# Shaping a minibinder for a DUF1203 protein

A leucine on one strand of the target, a bacterial DUF1203 domain-containing protein, sits beneath a pair of aromatic rings from the starting binder, a helical protein of 66 residues.

Target sequence: MKNDFLILPLDGNLFAEEHQATLMAAGARWVEVDSRPAFPCRVTLEEAKVGERVLLLTFCHHETESPYKATGPIFVREQAKTVTLSVNEVPPVLRHRLLSLRGYAANGEMLDADVTEGADVQSVIDCLFDNAAIEYIHIHNAKQGCFSCKVVRA

Starting binder: MPDFDDLTDEELEAFRALAYAAVFEGKGSKYYKEYKEKYGAYQKEAKNLAEALLAVDKEIERRAKQ

Here is the predicted structure of the unmutated complex.
Amino acid sequence: MKNDFLILPLDGNLFAEEHQATLMAAGARWVEVDSRPAFPCRVTLEEAKVGERVLLLTFCHHETESPYKATGPIFVREQAKTVTLSVNEVPPVLRHRLLSLRGYAANGEMLDADVTEGADVQSVIDCLFDNAAIEYIHIHNAKQGCFSCKVVRA
Amino acid sequence: MPDFDDLTDEELEAFRALAYAAVFEGKGSKYYKEYKEKYGAYQKEAKNLAEALLAVDKEIERRAKQ
Repeated sequence: MKNDFLILPLDGNLFAEEHQATLMAAGARWVEVDSRPAFPCRVTLEEAKVGERVLLLTFCHHETESPYKATGPIFVREQAKTVTLSVNEVPPVLRHRLLSLRGYAANGEMLDADVTEGADVQSVIDCLFDNAAIEYIHIHNAKQGCFSCKVVRA
Repeated sequence: MPDFDDLTDEELEAFRALAYAAVFEGKGSKYYKEYKEKYGAYQKEAKNLAEALLAVDKEIERRAKQ
């Protein structure tokens, strides 16, 4: 692997208790987890467990002036603390899914993209980052289309 | 590794929050501009912004164990 990377969740501070009234006023809602793993958290990068509740909200995961500005639904576990990943570490939640990877220039224009089984995601990230113009990568769940996490060069 | 000895625990948490936003939102963001103004010296000690963020997280963990 030629290109070291760091996978970044959304920061848990965005969803802290002090912001929740504002988020609820904007349409966020609690959802009780009542079935097996279908609620991946974008802050901890883990599946929520049955009996927990998660916050469901529309989130602008790609805030850019380019046409690739994007929003979509995300789940965040109650009181989620931002996971700290090591260089080149892939969280287990990604390895079991079909993933869409979208490579962006610094100006937010999409330069390349690929779809991969999560087990192969490290090699696809490395391949995308062979293009020096790609500044960051967004990983989406390929089936549902929702944003999962960001990848930066390390 | 950057030297954080002159920062209080509170200042280090503020540093971490801004660094995370700068890494996540990217070089064109207001967070990156503010990060450079406030903490650019610490960036010079790291090879890139991701390394600086990891170093801050490591220092926060180190202080929590004291």

Every structure and binding verdict here comes from computation, not experiment.

That leucine is target Leu8, and the rings are binder Tyr20 and Phe24. Each mutant is built from and compared with the working design, the best so far. Swaps always refer to binder residues.

## Mutant 1

Problem: The swap p.Phe24Gln alters helix 1, where Phe24 lies against target Leu8, Leu10 and Lys150, and its backbone hydrogen-bonds to Lys150. Is a colleague right to expect poorer binding?

Solution: Yes, predicted binding is poorer. No reliable pose emerges, perhaps because this design depends on the ring covering the leucines.

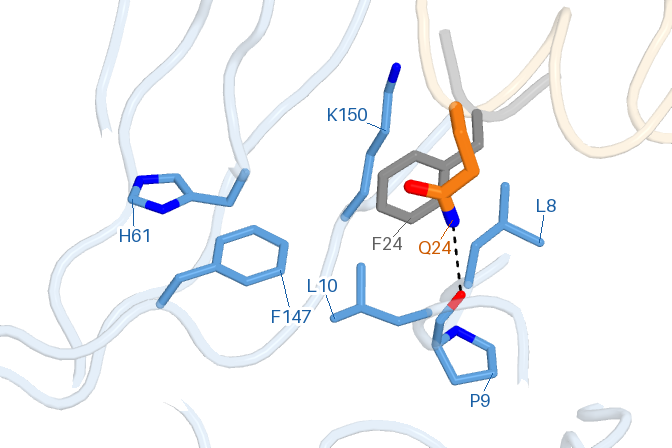
The swap p.Phe24Gln near target Leu8, Leu10 and Lys150, with the old side chain gray, the new one orange and target residues blue. In every panel, a dashed line is a polar contact in that particular model; the text follows the consensus of the predictions, so the two can differ.

## Mutant 2

Problem: Leu53, in helix 3, grazes target Leu8. Is p.Leu53Glu predicted to bind less or more avidly?

Solution: About equally, by prediction, so the working design stays. Glu53 makes no lasting target contact, and binder Tyr20 loses its packing on target Pro9. Leu53 seems to contribute little directly.

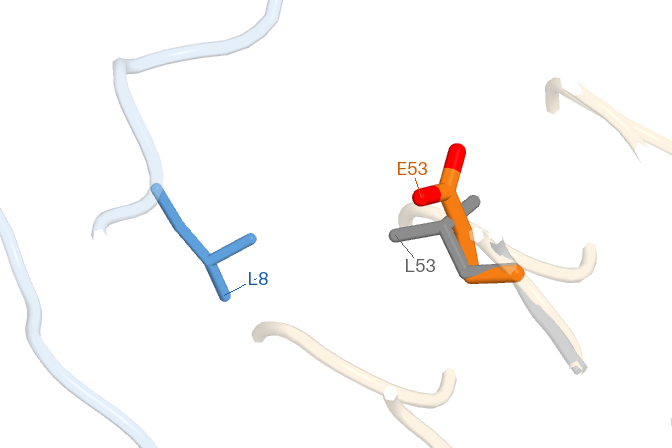
The swap p.Leu53Glu near target Leu8.

## Mutant 3

Problem: Val23, in helix 1, nestles against target Leu8 and Val152. How does p.Val23Tyr affect the computed favourability of binding?

Solution: Computed favourability goes down, and the binder's placement becomes uncertain. Tyrosine may be too bulky for a space that valine fits.

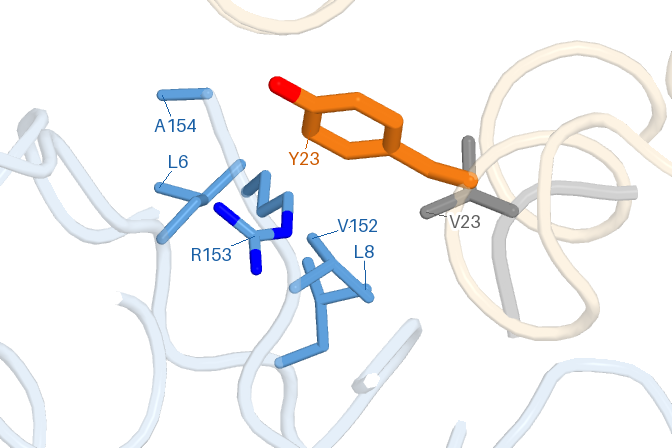
The swap p.Val23Tyr near target Leu8 and Val152.

## Mutant 4

Problem: Tyr20, in helix 1, contacts target Leu8, Pro9, Asp11 and Thr82, and hydrogen-bonds to the Pro9 backbone. What consequence does p.Tyr20Asn have?

Solution: Predicted binding weakens, with no dependable pose. Asparagine can form hydrogen bonds but probably cannot replace the ring's flat packing surface.

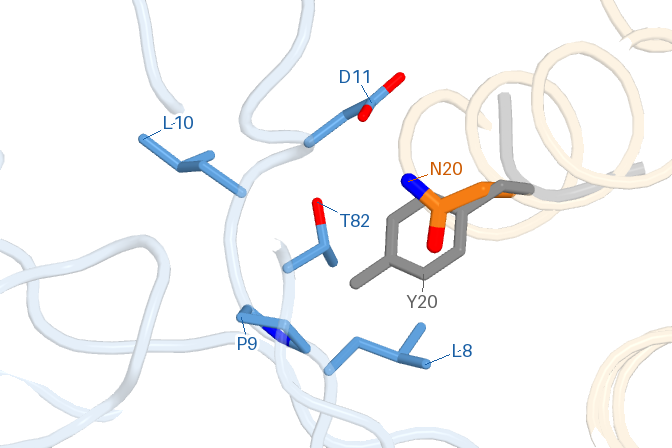
The swap p.Tyr20Asn near target Leu8, Pro9, Asp11 and Thr82.

## Mutant 5

Problem: Gly26, in a loop, has no stable target contact. Would p.Gly26Lys be expected to bind less well?

Solution: Yes, weaker binding is predicted, and the pose is unresolved. Contacts do not explain this; the loop may need a backbone shape that glycine adopts most easily.

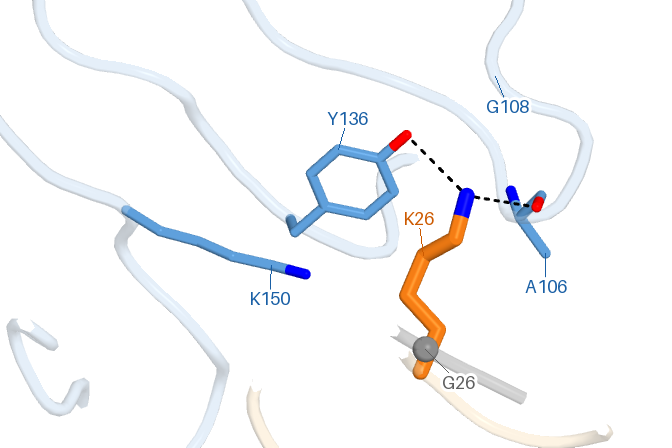
The swap p.Gly26Lys near target Tyr136 and Lys150.

## Mutant 6

Problem: Arg16, in helix 1, brushes target Asp11 and Thr82, while Leu53 brushes target Leu8. Determine whether p.Arg16Ser with p.Leu53Glu retains, exceeds or falls short of the working design's predicted binding.

Solution: It is predicted to fall short, without a trustworthy pose. Since p.Leu53Glu alone is roughly neutral, suspicion falls on losing the positive charge near Asp11, though the swaps may interact.

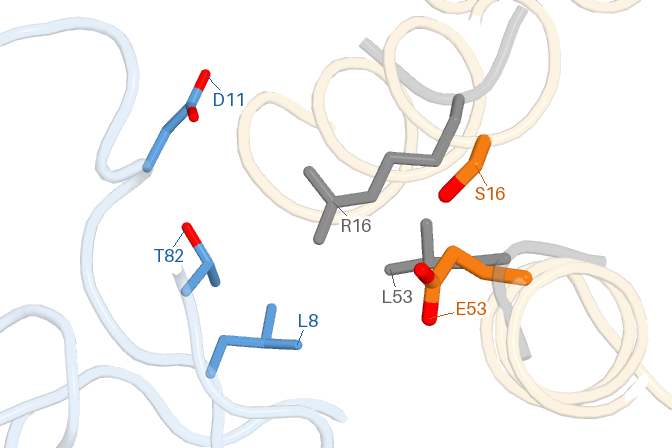
The swaps p.Arg16Ser and p.Leu53Glu near target Leu8, Asp11 and Thr82.

## Mutant 7

Problem: Arg16 lightly contacts target Asp11 and Thr82, and Ala50, in helix 3, rests on target Ala154. A colleague expects p.Arg16Glu with p.Ala50Gly to bind more poorly. Do you agree?

Solution: The prediction sides with the colleague, and no clear pose forms. Glutamate could repel Asp11, and glycine could loosen the helix; neither effect is isolated.

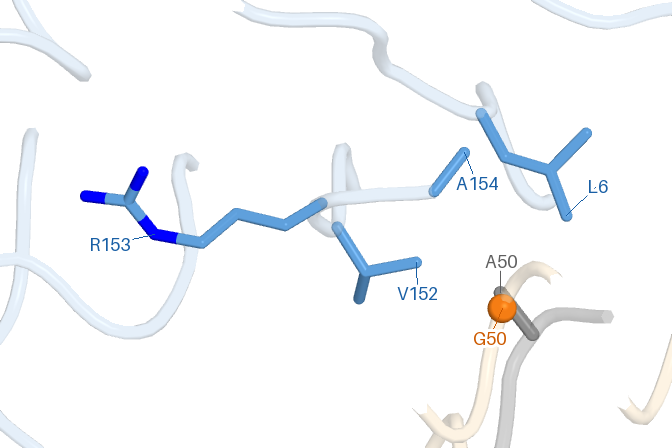
The swap p.Ala50Gly near target Val152 and Ala154.

## Mutant 8

Problem: Glu25, in helix 1, skims target Lys150, and Ala50 meets target Ala154. Is p.Glu25Tyr with p.Ala50Trp predicted to bind less or more avidly?

Solution: Less avidly in the model, which cannot place the binder with confidence. Tryptophan may crowd the interface, or the lost charge near Lys150 may matter.

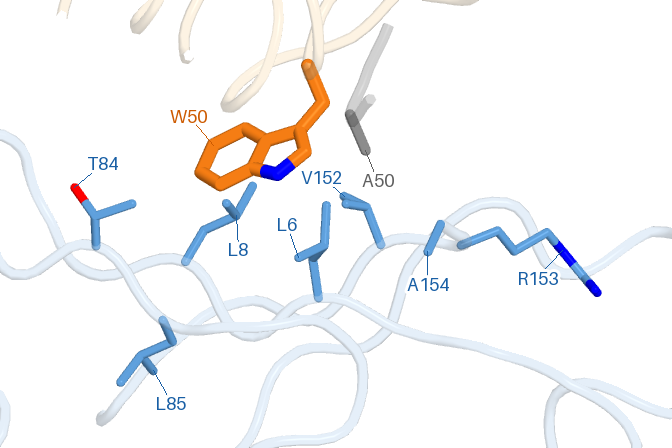
The swap p.Ala50Trp near target Leu6, Val152 and Ala154.

## Mutant 9

Problem: Tyr20 touches target Leu8, Pro9, Asp11 and Thr82, with a hydrogen bond to the Pro9 backbone. How does p.Tyr20His affect the computed favourability of binding?

Solution: Computed favourability goes up, and this becomes the working design. His20 keeps those interactions except with Thr82, while binder Ala50 eases off target Ala154. A smaller polar ring may fit better, although the contacts alone do not explain the gain.

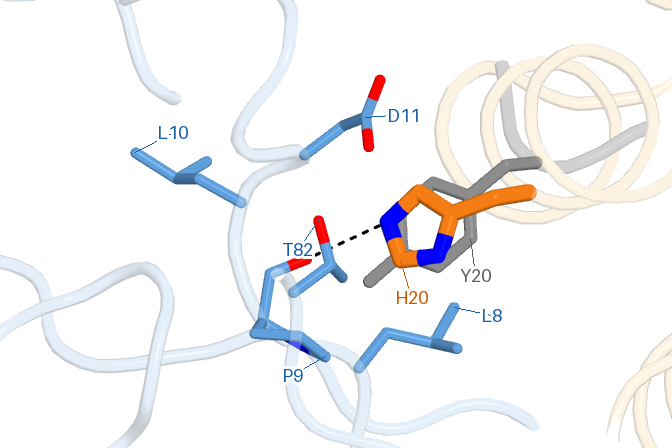
The swap p.Tyr20His near target Leu8, Pro9, Asp11 and Thr82.

## Mutant 10

Problem: Ala50 now only grazes target Leu6, Arg153 and Ala154. What consequence does p.Ala50Asn have?

Solution: Modelled binding weakens, and the pose is unreliable. Asparagine is larger, more polar and less suited to a helix than alanine; any of these could be responsible.

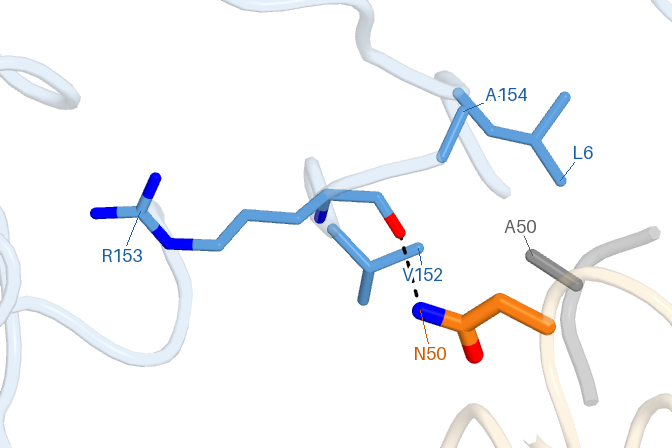
The swap p.Ala50Asn near target Leu6, Arg153 and Ala154.

## Mutant 11

Problem: Glu51, in helix 3, makes no persistent target contact. Would p.Glu51Arg be expected to bind less well?

Solution: No, far better binding is predicted, and the swap is kept. Arg51 forms a salt bridge with target Asp4 and lies against Val87 and Ala154. Binder Asn48 and Ala50 settle onto Ala154, while His20 loses its packing on Pro9. Arginine probably supplies both a complementary charge and a long stem for packing.

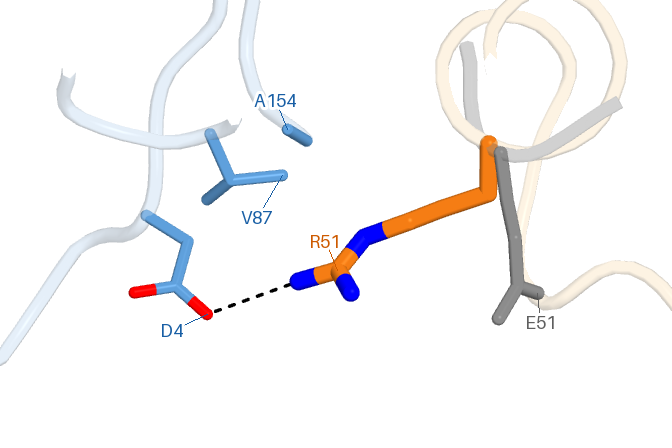
The swap p.Glu51Arg near target Asp4, Val87 and Ala154.

## Mutant 12

Problem: Phe24 covers target Leu8, Leu10 and Lys150, and Asp57, in helix 3, leans on target Thr84. Determine whether p.Phe24Gln with p.Asp57Gln retains, exceeds or falls short of the working design's predicted binding.

Solution: It exceeds it in the prediction, and both swaps carry forward. Gln24 retains the Leu8 contact and its backbone hydrogen bond to Lys150, and Gln57 stays on Thr84. Binder His20 packs against Leu8 and Pro9, and binder Glu61 gains a hydrogen bond to Thr84.

In mutant 1, p.Phe24Gln alone fares worse. Either its partner swap or the intervening His20 and Arg51 may account for the difference, so neither new glutamine earns separate credit.

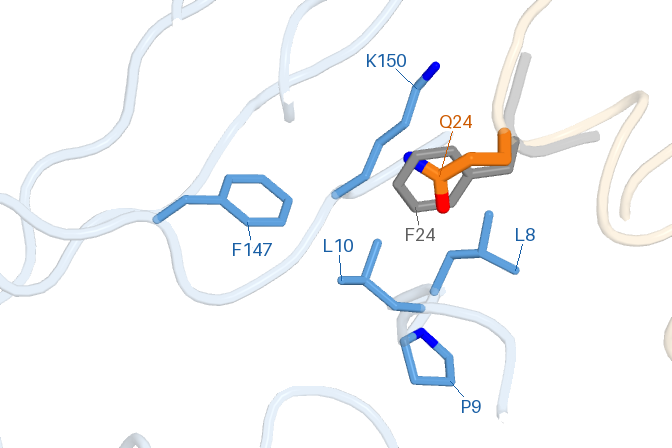
The swap p.Phe24Gln near target Leu8, Leu10 and Lys150.

## Mutant 13

Problem: In helix 3, Leu53 skims target Leu6 and Leu8, and Leu54 sits against Leu6. Is a colleague right to expect p.Leu53Ile with p.Leu54Phe to bind more poorly?

Solution: Yes, predicted binding is far poorer. Ile53 loses touch with the target, Phe54 trades Leu6 for Leu85 and Ser86, and binder Gln24 leaves Leu8. Binder Lys27 gains a salt bridge to target Glu135 and Ala50 reaches Leu6, yet these do not compensate. The altered shapes may shift the binder off the strand's leucines.

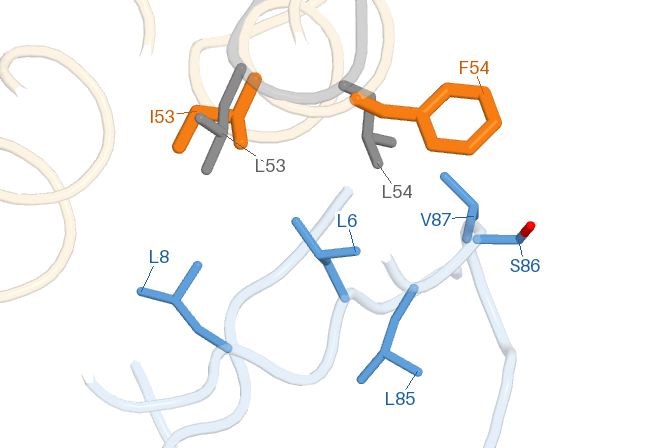
The swaps p.Leu54Phe and p.Leu53Ile near target Leu6, Leu8, Leu85 and Ser86.

## Mutant 14

Problem: Ala17, in helix 1, has glancing contact with target Asp11 and Asn13. Is p.Ala17Ile predicted to bind less or more avidly?

Solution: Predicted binding is about equal, and the swap is not adopted. Ile17 packs against Asn13, but nonpolar contact with this polar edge apparently adds little.

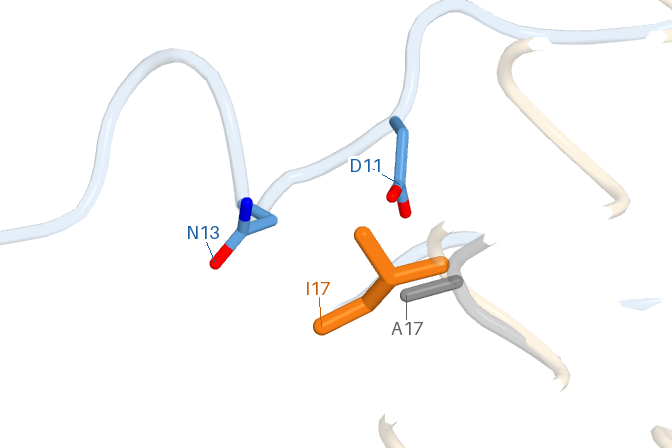
The swap p.Ala17Ile near target Asp11 and Asn13.

## Mutant 15

Problem: Arg16 now forms a salt bridge with target Asp11, and Leu54 contacts target Leu6. How do p.Arg16Leu and p.Leu54Met together affect the computed favourability of binding?

Solution: Computed favourability drops sharply. Leu16 has no sustained target contact, although Met54 keeps Leu6 and adds Ser86 and Val87, and binder Ala50 also meets Leu6. The lost salt bridge is a plausible cause, but methionine may share the blame.

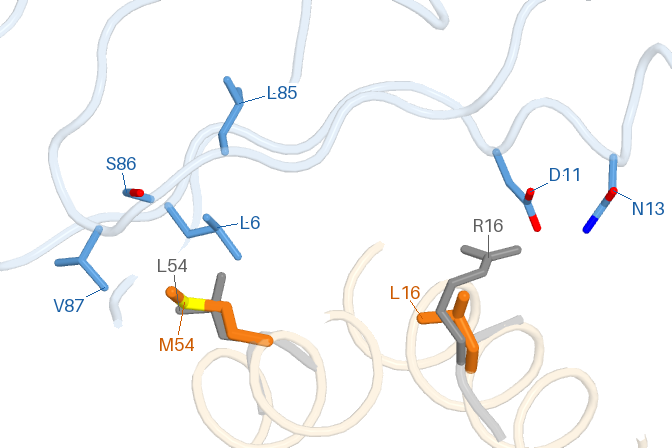
The swaps p.Leu54Met and p.Arg16Leu near target Leu6, Asp11, Ser86 and Val87.

## Mutant 16

Problem: His20 lies against target Leu8, Pro9 and Asp11, and hydrogen-bonds to the Pro9 backbone. What consequence does p.His20Asn have?

Solution: Predicted binding weakens. Asn20 offers only a hydrogen bond to Asp11, and binder Gln24 slips off Leu8. Together with mutant 4, this suggests that the position needs a ring.

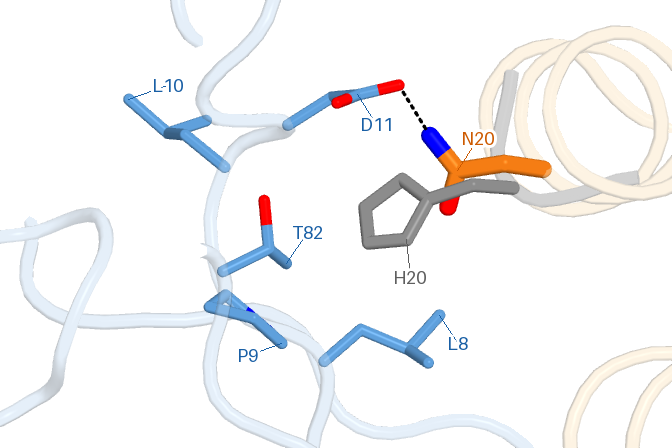
The swap p.His20Asn near target Leu8, Pro9 and Asp11.

## Mutant 17

Problem: Arg16 pairs with target Asp11, and Ala50 rests on target Ala154. Would p.Arg16Leu with p.Ala50Pro be expected to bind less well?

Solution: Yes, weaker binding is predicted. Pro50 touches both Val152 and Ala154, but Leu16 again forfeits the salt bridge. That shared loss implicates position 16, though proline may also alter the helix.

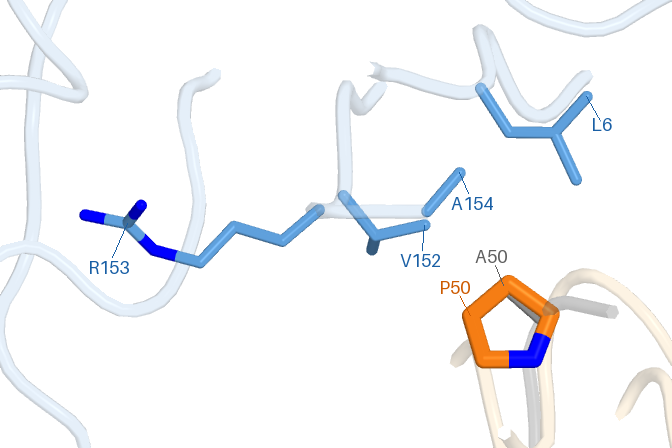
The swap p.Ala50Pro near target Val152 and Ala154.

## Mutant 18

Problem: Arg51 pairs with target Asp4 and contacts Val87 and Ala154, while Leu53 grazes target Leu6 and Leu8. Determine whether p.Arg51Tyr with p.Leu53Ile retains, exceeds or falls short of the working design's predicted binding.

Solution: It is predicted to fall far short. Tyr51 preserves the packing but not the salt bridge, and Ile53 makes no firm target contact. Binder His20 and Gln24 both leave Leu8, while Ala50 gains Leu6. The missing charge probably matters, but p.Leu53Ile also appears in mutant 13 and may contribute.

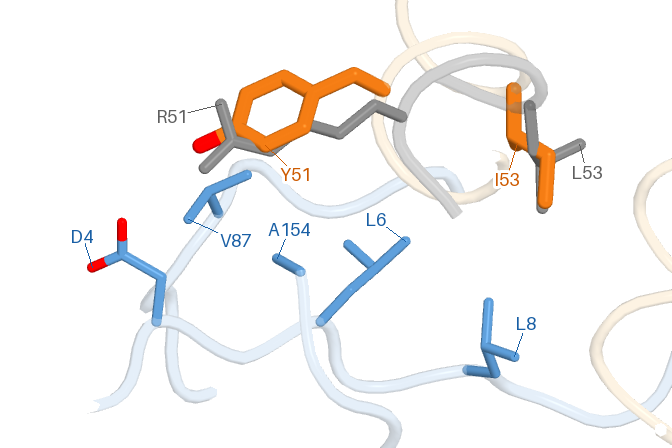
The swaps p.Arg51Tyr and p.Leu53Ile near target Asp4, Leu6, Leu8, Val87 and Ala154.

## The resulting design

The best design is mutant 12, carrying p.Tyr20His, p.Phe24Gln, p.Glu51Arg and p.Asp57Gln. It is predicted to bind far better than the starting binder, with a confidently modelled interface.

Final binder: MPDFDDLTDEELEAFRALAHAAVQEGKGSKYYKEYKEKYGAYQKEAKNLARALLAVQKEIERRAKQ

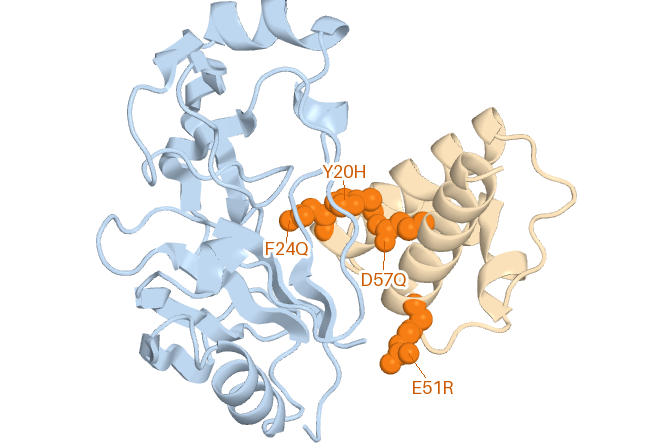
The whole final complex, with the target pale blue, the binder pale orange and side chains that differ from the start as orange spheres.

## What this target wants

The predictions favor a covered nonpolar centre flanked by complementary charges. Over target Leu8, they favor a ring at binder position 20, preferably histidine, that also hydrogen-bonds to the Pro9 backbone. Compact Val23 suits Leu8 and Val152. Position 24 touches Leu8 and bonds to Lys150 through its backbone, with glutamine favored only alongside the other retained swaps.

At the flanks, the predictions favor arginine at binder position 51 for target Asp4 and, less directly, at 16 for Asp11. Small Ala50 suits target Ala154, which binder Lys47 and Asn48 also engage. Binder Leu54 covers target Leu6, while polar Gln57 and Glu61 meet Thr84.

The predictions disfavor asparagine at binder positions 20 and 50, tyrosine at 23 and lysine in place of Gly26. Paired swaps also caution against removing either arginine, introducing Ile53 or replacing Leu54. Extra contacts alone do not ensure better predicted binding, especially when a salt bridge or the cover over Leu8 is lost.